A phenylalanine near the N-terminus of the target, a bacterial ferredoxin, offers an aromatic ring on a surface otherwise rich in acidic side chains. The starting design is a helical minibinder of 93 residues that meets this surface with its first and fourth helices. All structures and binding changes here are computed predictions, and none has been observed experimentally.

Target: MSEFIKLDIDLDTCLGIKKCGECIRVCPVNIFISNVDYPKIVEANEDECTLCNLCLQGCEVDAITIHKLYEE

Starting design: NKRRRRMKRKLLRRARRIVQHARRHAKASHSSKEMRQLIIALGEFKKLLQKKFGMSDKEAMEIVKELIRSIINSDLHLYQMNELIRIVKWIPN

In silico complex, binder last:
Amino acid sequence: MSEFIKLDIDLDTCLGIKKCGECIRVCPVNIFISNVDYPKIVEANEDECTLCNLCLQGCEVDAITIHKLYEE
Amino acid sequence: NKRRRRMKRKLLRRARRIVQHARRHAKASHSSKEMRQLIIALGEFKKLLQKKFGMSDKEAMEIVKELIRSIINSDLHLYQMNELIRIVKWIPN
């Protein structure tokens, strides 16, 4: 369970890996991995998010949300 | 106490990842105002590490050295320092 950062992917909005997959390619700390046809979040890596925003910039359908748990 | 040690470890790992992957971010713009703010934030972060986690000055300086290098290389953004500070303040005593 992450302590600082929680990521969310709207799988209904996501285009899937065959058409996209940009979040997997751009994340420097490997938060996103291939799970059949869709990306999956590696929870163990969520807290290492650098807030670089590369995944947000790369997701053209805005399926990704970054939650900062320390902002409540 | 275990939770605080876990959160310290995760915070320090995150700081290391920011430094490690800094070159994959857009280069930071360091106006004189932003550079001043970065130096202030770095000092605050160091003091918070010592106060919150009981780090020695030597321990805290080792953590800060990597952040200083990133500032000199224009790889570290002010918002990244501010996020680290917000996390340290948020962690329970």

Substitutions are always in the binder. Each design is built on the current lead, initially the starting design, and compared with it.

## Design 1

Lys10Arg and His25Lys both sit in helix 1. Lys10 lies against target Glu3 and Phe4 and forms a salt bridge with Asp47, while His25 touches target Cys52. Carrying both, the binder is predicted to be weaker than the current lead. Arg10 keeps those partners and adds bonds to target Glu3 and the Met1 backbone, but Lys25 has no steady contact. Losing the Cys52 contact may outweigh the gains.

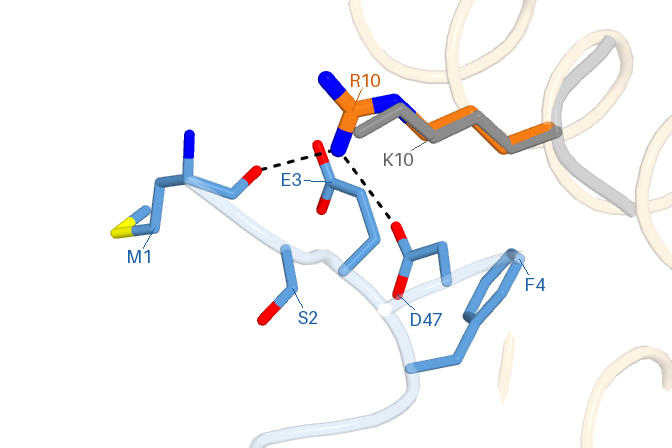
Lys10Arg near target Met1, Glu3, Phe4 and Asp47, with the old side chain gray, the new one orange and target residues blue. Each close-up shows one of several predicted models, with close polar atoms joined by dashes; only those that persist from model to model count as bonds in the text.

## Design 2

Arg17Trp replaces a side chain that touches target Val29 and pairs with Glu48. Ile87Lys, in helix 4, replaces one resting against target Phe4 and Tyr70. The pair is computed to hurt binding. The model cannot place this binder reliably, so any reason is conjecture, but one change removes a salt bridge and the other puts charge against aromatic rings.

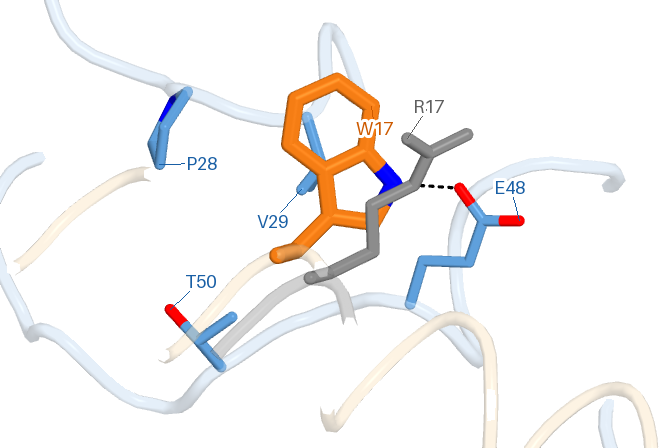
Arg17Trp near target Pro28, Val29, Glu48 and Thr50.

## Design 3

Arg14Lys comes with Ile40Asn, in helix 2. Arg14 touches target Glu48 and hydrogen-bonds to the Cys49 backbone, whereas Ile40 has no steady contact. With both, the modelled association improves, and this becomes the current lead. Lys14 bonds to the backbone of target Asp47 and Cys49, and Asn40 to that of Leu51. The binder also shifts: its Gln37 and Glu44 in helix 2 reach the target, while its Glu83 in helix 4 loses contacts. Either the backbone bonds or the new seating could explain the gain.

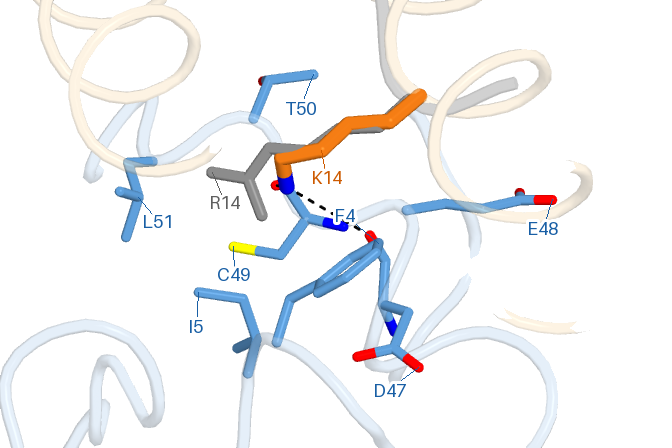
Arg14Lys near target Phe4, Asp47, Glu48, Cys49 and Thr50.

## Design 4

Arg24Leu and Lys47Leu each remove a positive charge. Arg24 only grazes target Pro28. Lys47 touches target Tyr70 and pairs with Glu71, but sits near the like-charged Lys68. Carrying both, the binder is predicted to be no different from the current lead, which stays. Leu24 makes no steady contact, and Leu47 lies against target Tyr70 and Glu71. Losing an attraction and a repulsion together may even out.

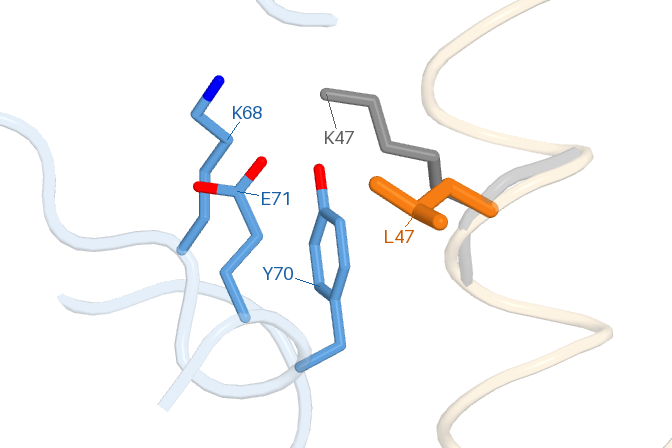
Lys47Leu near target Lys68, Tyr70 and Glu71.

## Design 5

Phe53Trp enlarges a helix 2 ring that rests against target Phe4. In the computed evaluation, it hurts binding. Trp53 has no steady target contact, suggesting that the larger ring cannot sit where phenylalanine does.

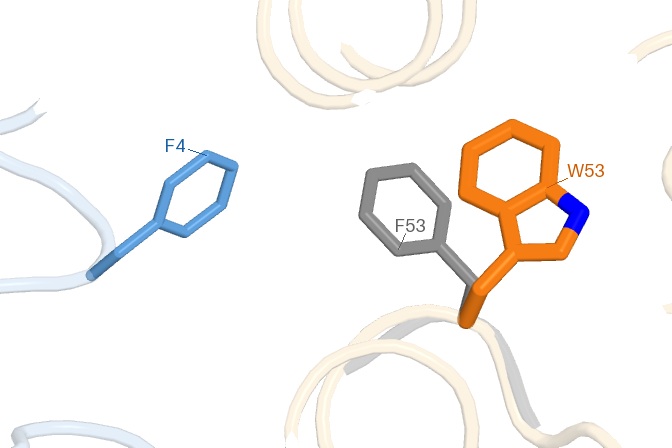
Phe53Trp near target Phe4.

## Design 6

Arg17Lys and Phe53Leu alter the residues meeting target Val29 and Glu48, and target Phe4, respectively. With both, the predicted association deteriorates sharply. Lys17 still touches its neighbors but forms no salt bridge, and Leu53 loses Phe4. Both side chains are shorter and may lack the reach, though their shares cannot be separated.

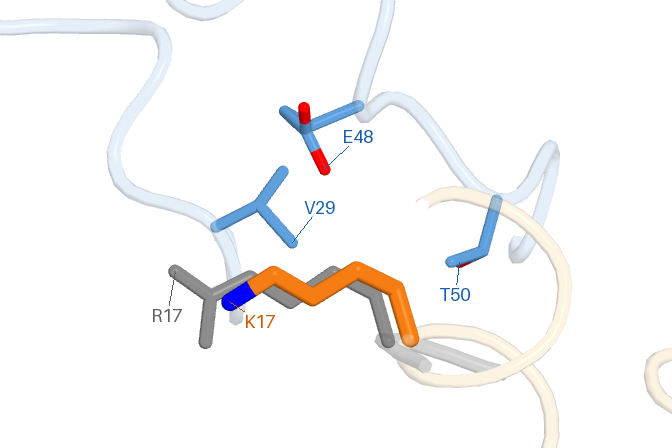
Arg17Lys near target Val29, Glu48 and Thr50.

## Design 7

Lys14Met removes the amine that bonds to the backbone of target Asp47 and Cys49, and Arg24Lys alters a marginal contact with target Pro28. Carrying both, the binder is expected to be weaker than the current lead. Met14 only brushes its surroundings, and Lys24 has no steady contact. Position 14 is the likelier cause, since methionine's side chain cannot donate hydrogen bonds.

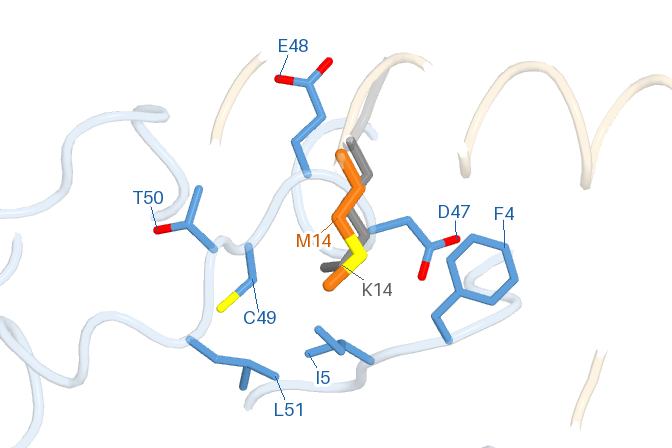
Lys14Met near target Phe4, Ile5, Asp47, Cys49 and Leu51.

## Design 8

Phe53Met puts a flexible side chain in place of the ring touching target Phe4. The model finds that it hurts binding. Like tryptophan and leucine, methionine loses that contact, so phenylalanine's shape appears to matter more than hydrophobicity alone.

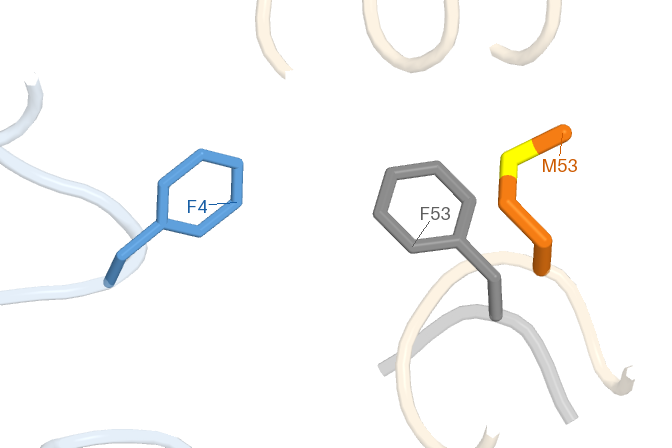
Phe53Met near target Phe4.

## Design 9

Met7Phe and Ala41Tyr introduce rings where Met7 touches target Glu3 and Ala41 touches target Thr50. With both, the predicted association holds, and the current lead stays. Phe7 reaches target Phe4 as well as Glu3, but Tyr41 finds no steady partner. The binder shifts, trading contacts in ways that may cancel.

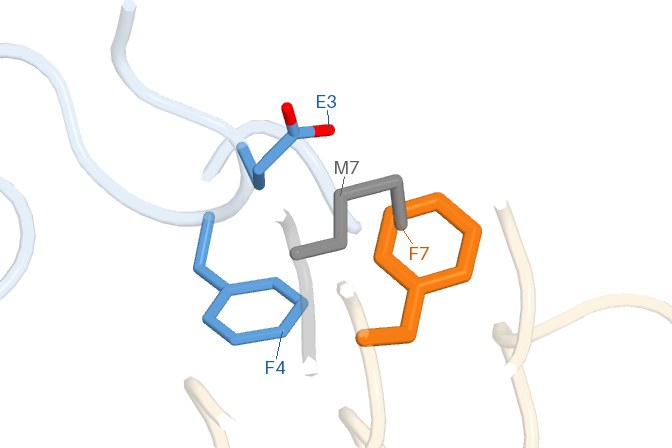
Met7Phe near target Glu3 and Phe4.

## Design 10

Lys10Tyr and Arg13Asn neutralize two helix 1 residues. Lys10 pairs with target Asp47, bonds to the Met1 backbone and touches Glu3 and Phe4, while Arg13 pairs with target Glu48. Carrying both, the binder is predicted to be far weaker than the current lead. No dependable complex emerges. Lost attraction to the acidic patch, or tyrosine's bulk, could be responsible.

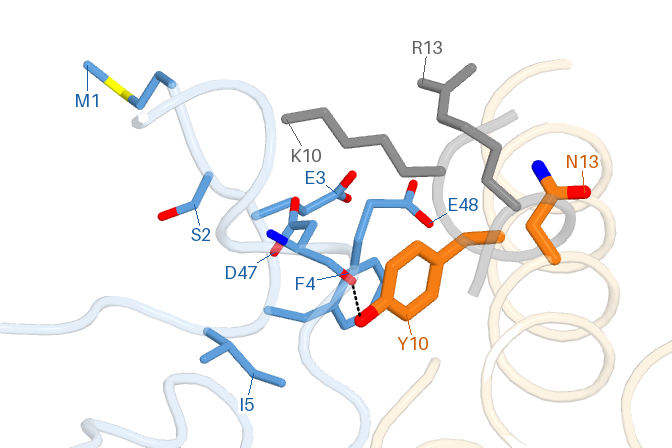
Lys10Tyr and Arg13Asn near target Met1, Glu3, Phe4, Asp47 and Glu48.

## Design 11

Ala41Gln lengthens a small helix 2 residue touching target Thr50. It is computed to help binding and enters the current lead. Gln41 hydrogen-bonds to both the side chain and backbone of target Thr50 and reaches Cys52. A flexible amide seems to suit this loop's polar groups, which alanine's methyl cannot bond to and tyrosine did not engage.

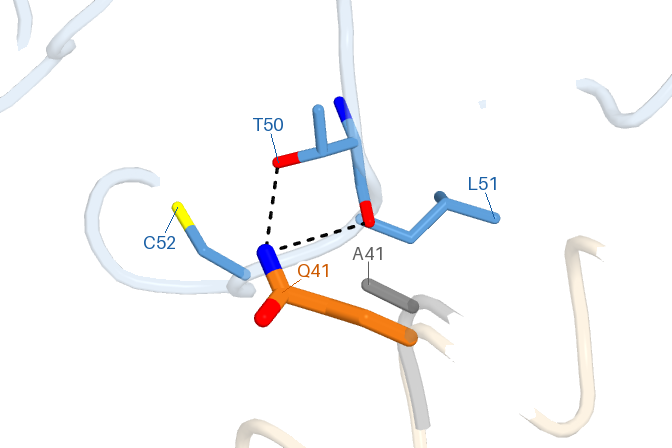
Ala41Gln near target Thr50, Leu51 and Cys52.

## Design 12

Lys14Glu reverses the charge of a residue that touches target Thr50 and bonds to the backbone of Asp47 and Cys49. With it, the modelled association deteriorates greatly. The binder has no trustworthy placement. A carboxylate cannot donate to backbone carbonyls and is probably repelled by target Asp47 and Glu48.

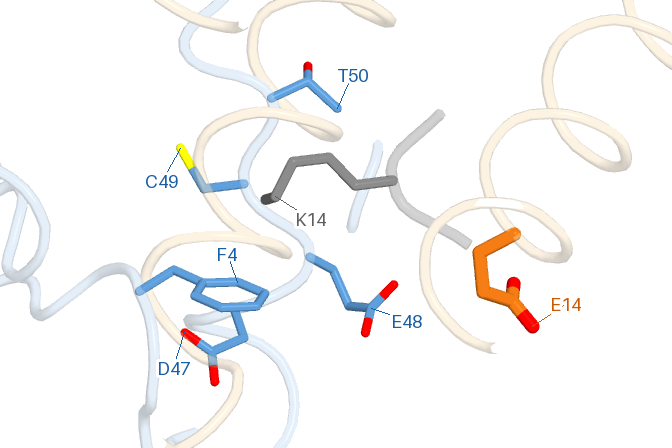
Lys14Glu, laid onto the current lead's pose, near target Phe4, Asp47, Glu48, Cys49 and Thr50.

## Design 13

Met7Tyr and Gln37Val replace residues touching target Glu3 and Phe4, and target Cys52, respectively. Carrying both, the binder is predicted to be weaker than the current lead. Tyr7 hydrogen-bonds to Glu3 but loses Phe4. Val37 keeps Cys52, although binder Gln41 no longer touches it. Thinner packing at either spot may be the cost.

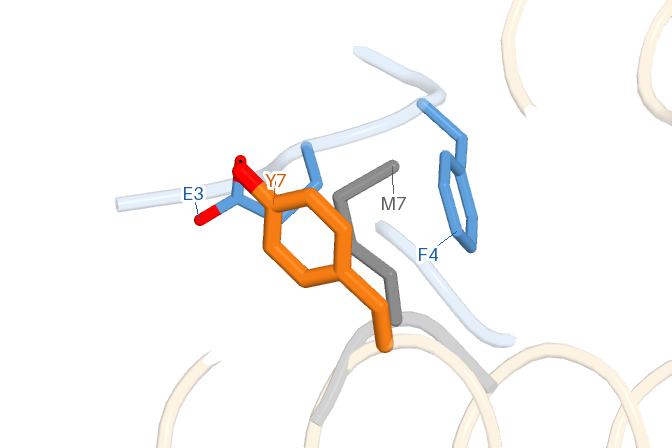
Met7Tyr near target Glu3 and Phe4.

## Design 14

Arg13Lys alters the salt bridge to target Glu48, and Lys14Trp replaces the residue bonded to the backbone of target Asp47 and Cys49. By prediction, the pair neither helps nor hurts binding and is not carried forward. Lys13 keeps the bridge. Trp14 keeps the backbone bonds and lies against target Phe4, Ile5 and Thr50, among others. Its ring has an NH donor, which suggests that position 14 needs hydrogen bonding more than charge.

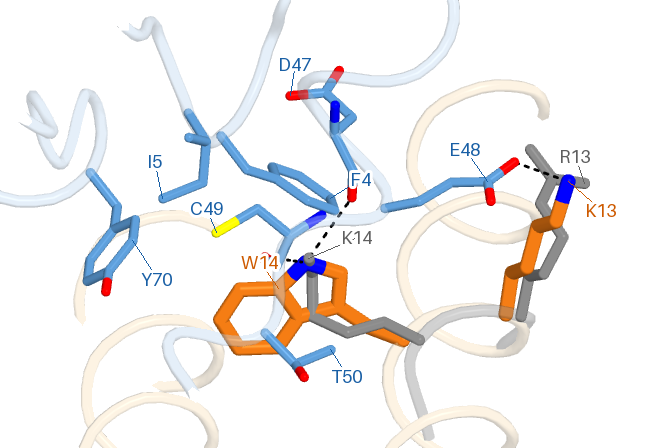
Lys14Trp and Arg13Lys near target Phe4, Ile5, Asp47, Glu48, Cys49 and Thr50.

## Design 15

Glu44Ser and Leu48Glu both sit in helix 2. Glu44 touches target Leu51, pairs with Lys68 and bonds to Tyr70, though it is close to the like-charged Glu71. Leu48 rests against target Phe4 and Tyr70. With both, the predicted association falls off steeply. The model settles on no reliable arrangement. Forcing a charge against the aromatic rings is a plausible cause, though Glu44's partners are at stake too.

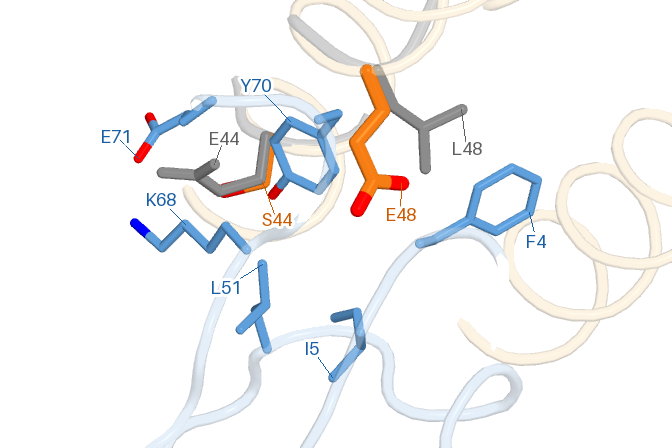
Glu44Ser and Leu48Glu, laid onto the current lead's pose, near target Phe4, Leu51, Lys68, Tyr70 and Glu71.

## Design 16

Arg3Gly removes a salt bridge to target Glu3, and Glu44Leu removes the acid that bonds to target Lys68 and Tyr70. Carrying both, the binder is expected to bind about as well as the current lead, which stays. Neither new residue has a steady contact, but the binder shifts and helix 1 gains packing that may compensate. Glu44 therefore looks dispensable, pointing toward Leu48Glu as the main problem in design 15.

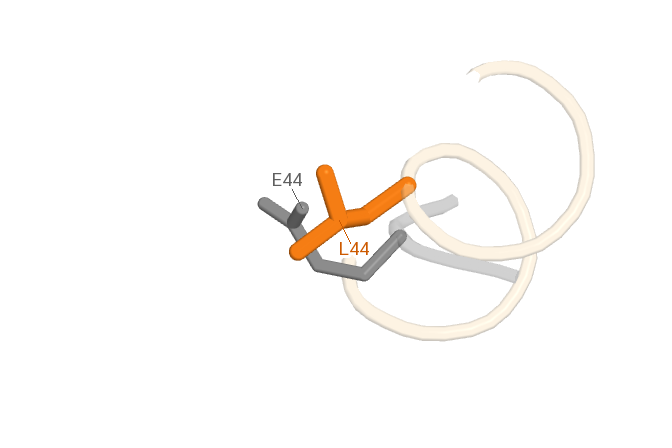
Glu44Leu, with the old binder laid onto the new pose and no target residue close enough to draw.

## Design 17

Arg13Asn, now alone, replaces a salt-bridge partner of target Glu48. It has no clear effect on computed binding and is not kept. Asn13 only skims Glu48, so this bridge seems to add little, perhaps because binder Arg17 serves the same acid. Lys10Tyr becomes the likelier cause of the loss in design 10, although that design had an earlier lead.

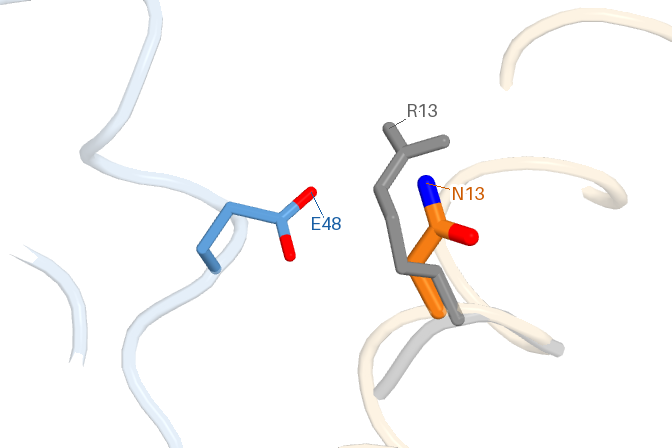
Arg13Asn near target Glu48.

## Design 18

His21Phe replaces a helix 1 residue now without steady contact, and Gln37Met replaces one touching target Cys52. With both, the predicted association improves, and this becomes the current lead. Phe21 reaches target Cys52, while Met37 spans Cys52 and Leu54. Nonpolar cover over this patch probably outweighs the loss of two hydrogen bonds elsewhere, though neither substitution can be credited alone.

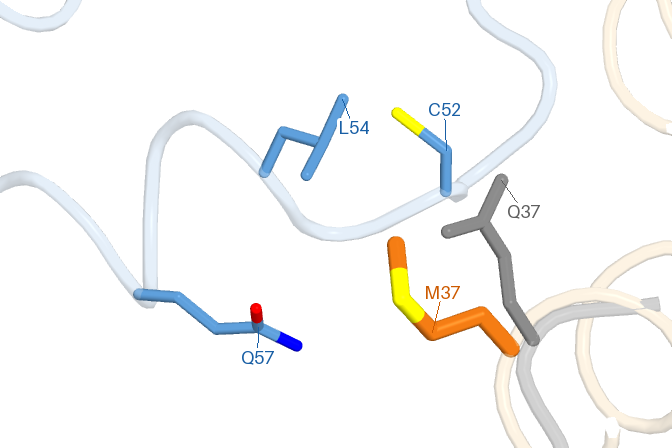
Gln37Met near target Cys52, Leu54 and Gln57.

## Design 19

Ala15Ser adds a hydroxyl at a helix 1 position with no steady target contact. Carrying it, the binder is predicted to be no different from the current lead, which stays. Ser15 has no lasting target partner either, which probably explains the indifference.

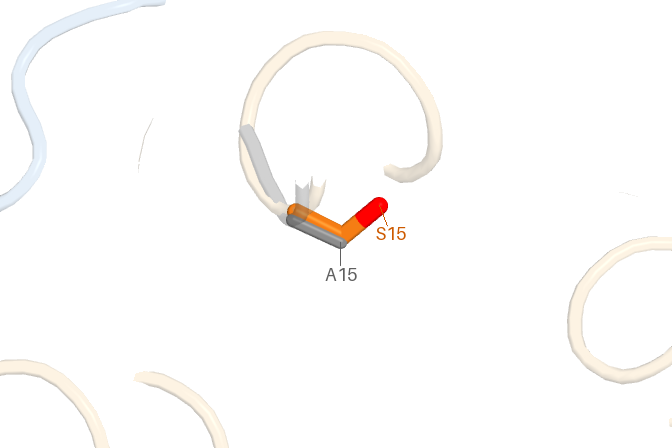
Ala15Ser, with no target residue close enough to draw.

## What this target wants

Design 18 is the best overall, carrying Arg14Lys, His21Phe, Gln37Met, Ile40Asn and Ala41Gln. It is predicted to bind far better than the starting design, through a confidently modelled interface made by helices 1 and 2.

Final design: NKRRRRMKRKLLRKARRIVQFARRHAKASHSSKEMRMLINQLGEFKKLLQKKFGMSDKEAMEIVKELIRSIINSDLHLYQMNELIRIVKWIPN

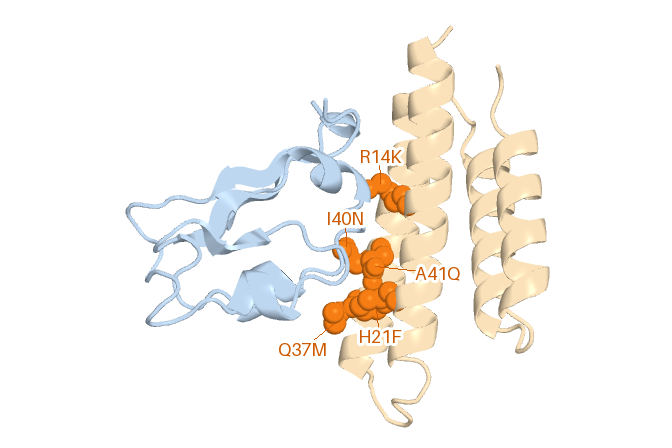
The final complex, with the target pale blue, the binder pale orange and side chains that differ from the start as orange spheres.

Along helix 1, the predictions favor a hydrogen-bond donor at position 14 for the backbone of target Asp47 and Cys49, with lysine or tryptophan serving. They also favor keeping binder Lys10 and Arg17 opposite target Asp47 and Glu48, although both were changed only in pairs. The salt bridge from binder Arg13 appears optional.

Along helix 2, they favor amides at positions 40 and 41 for target Leu51 and Thr50, with the clearest evidence for Gln41. Target Phe4 is best met by binder Phe53 and, less certainly, by a nonpolar residue at 48 that also touches target Tyr70. Binder Phe21 and Met37 together suit the patch around target Cys52 and Leu54.

The predictions argue against an acid at position 14, against replacing binder Phe53 even with other hydrophobic residues, and probably against tyrosine at 10 or a charge at 48.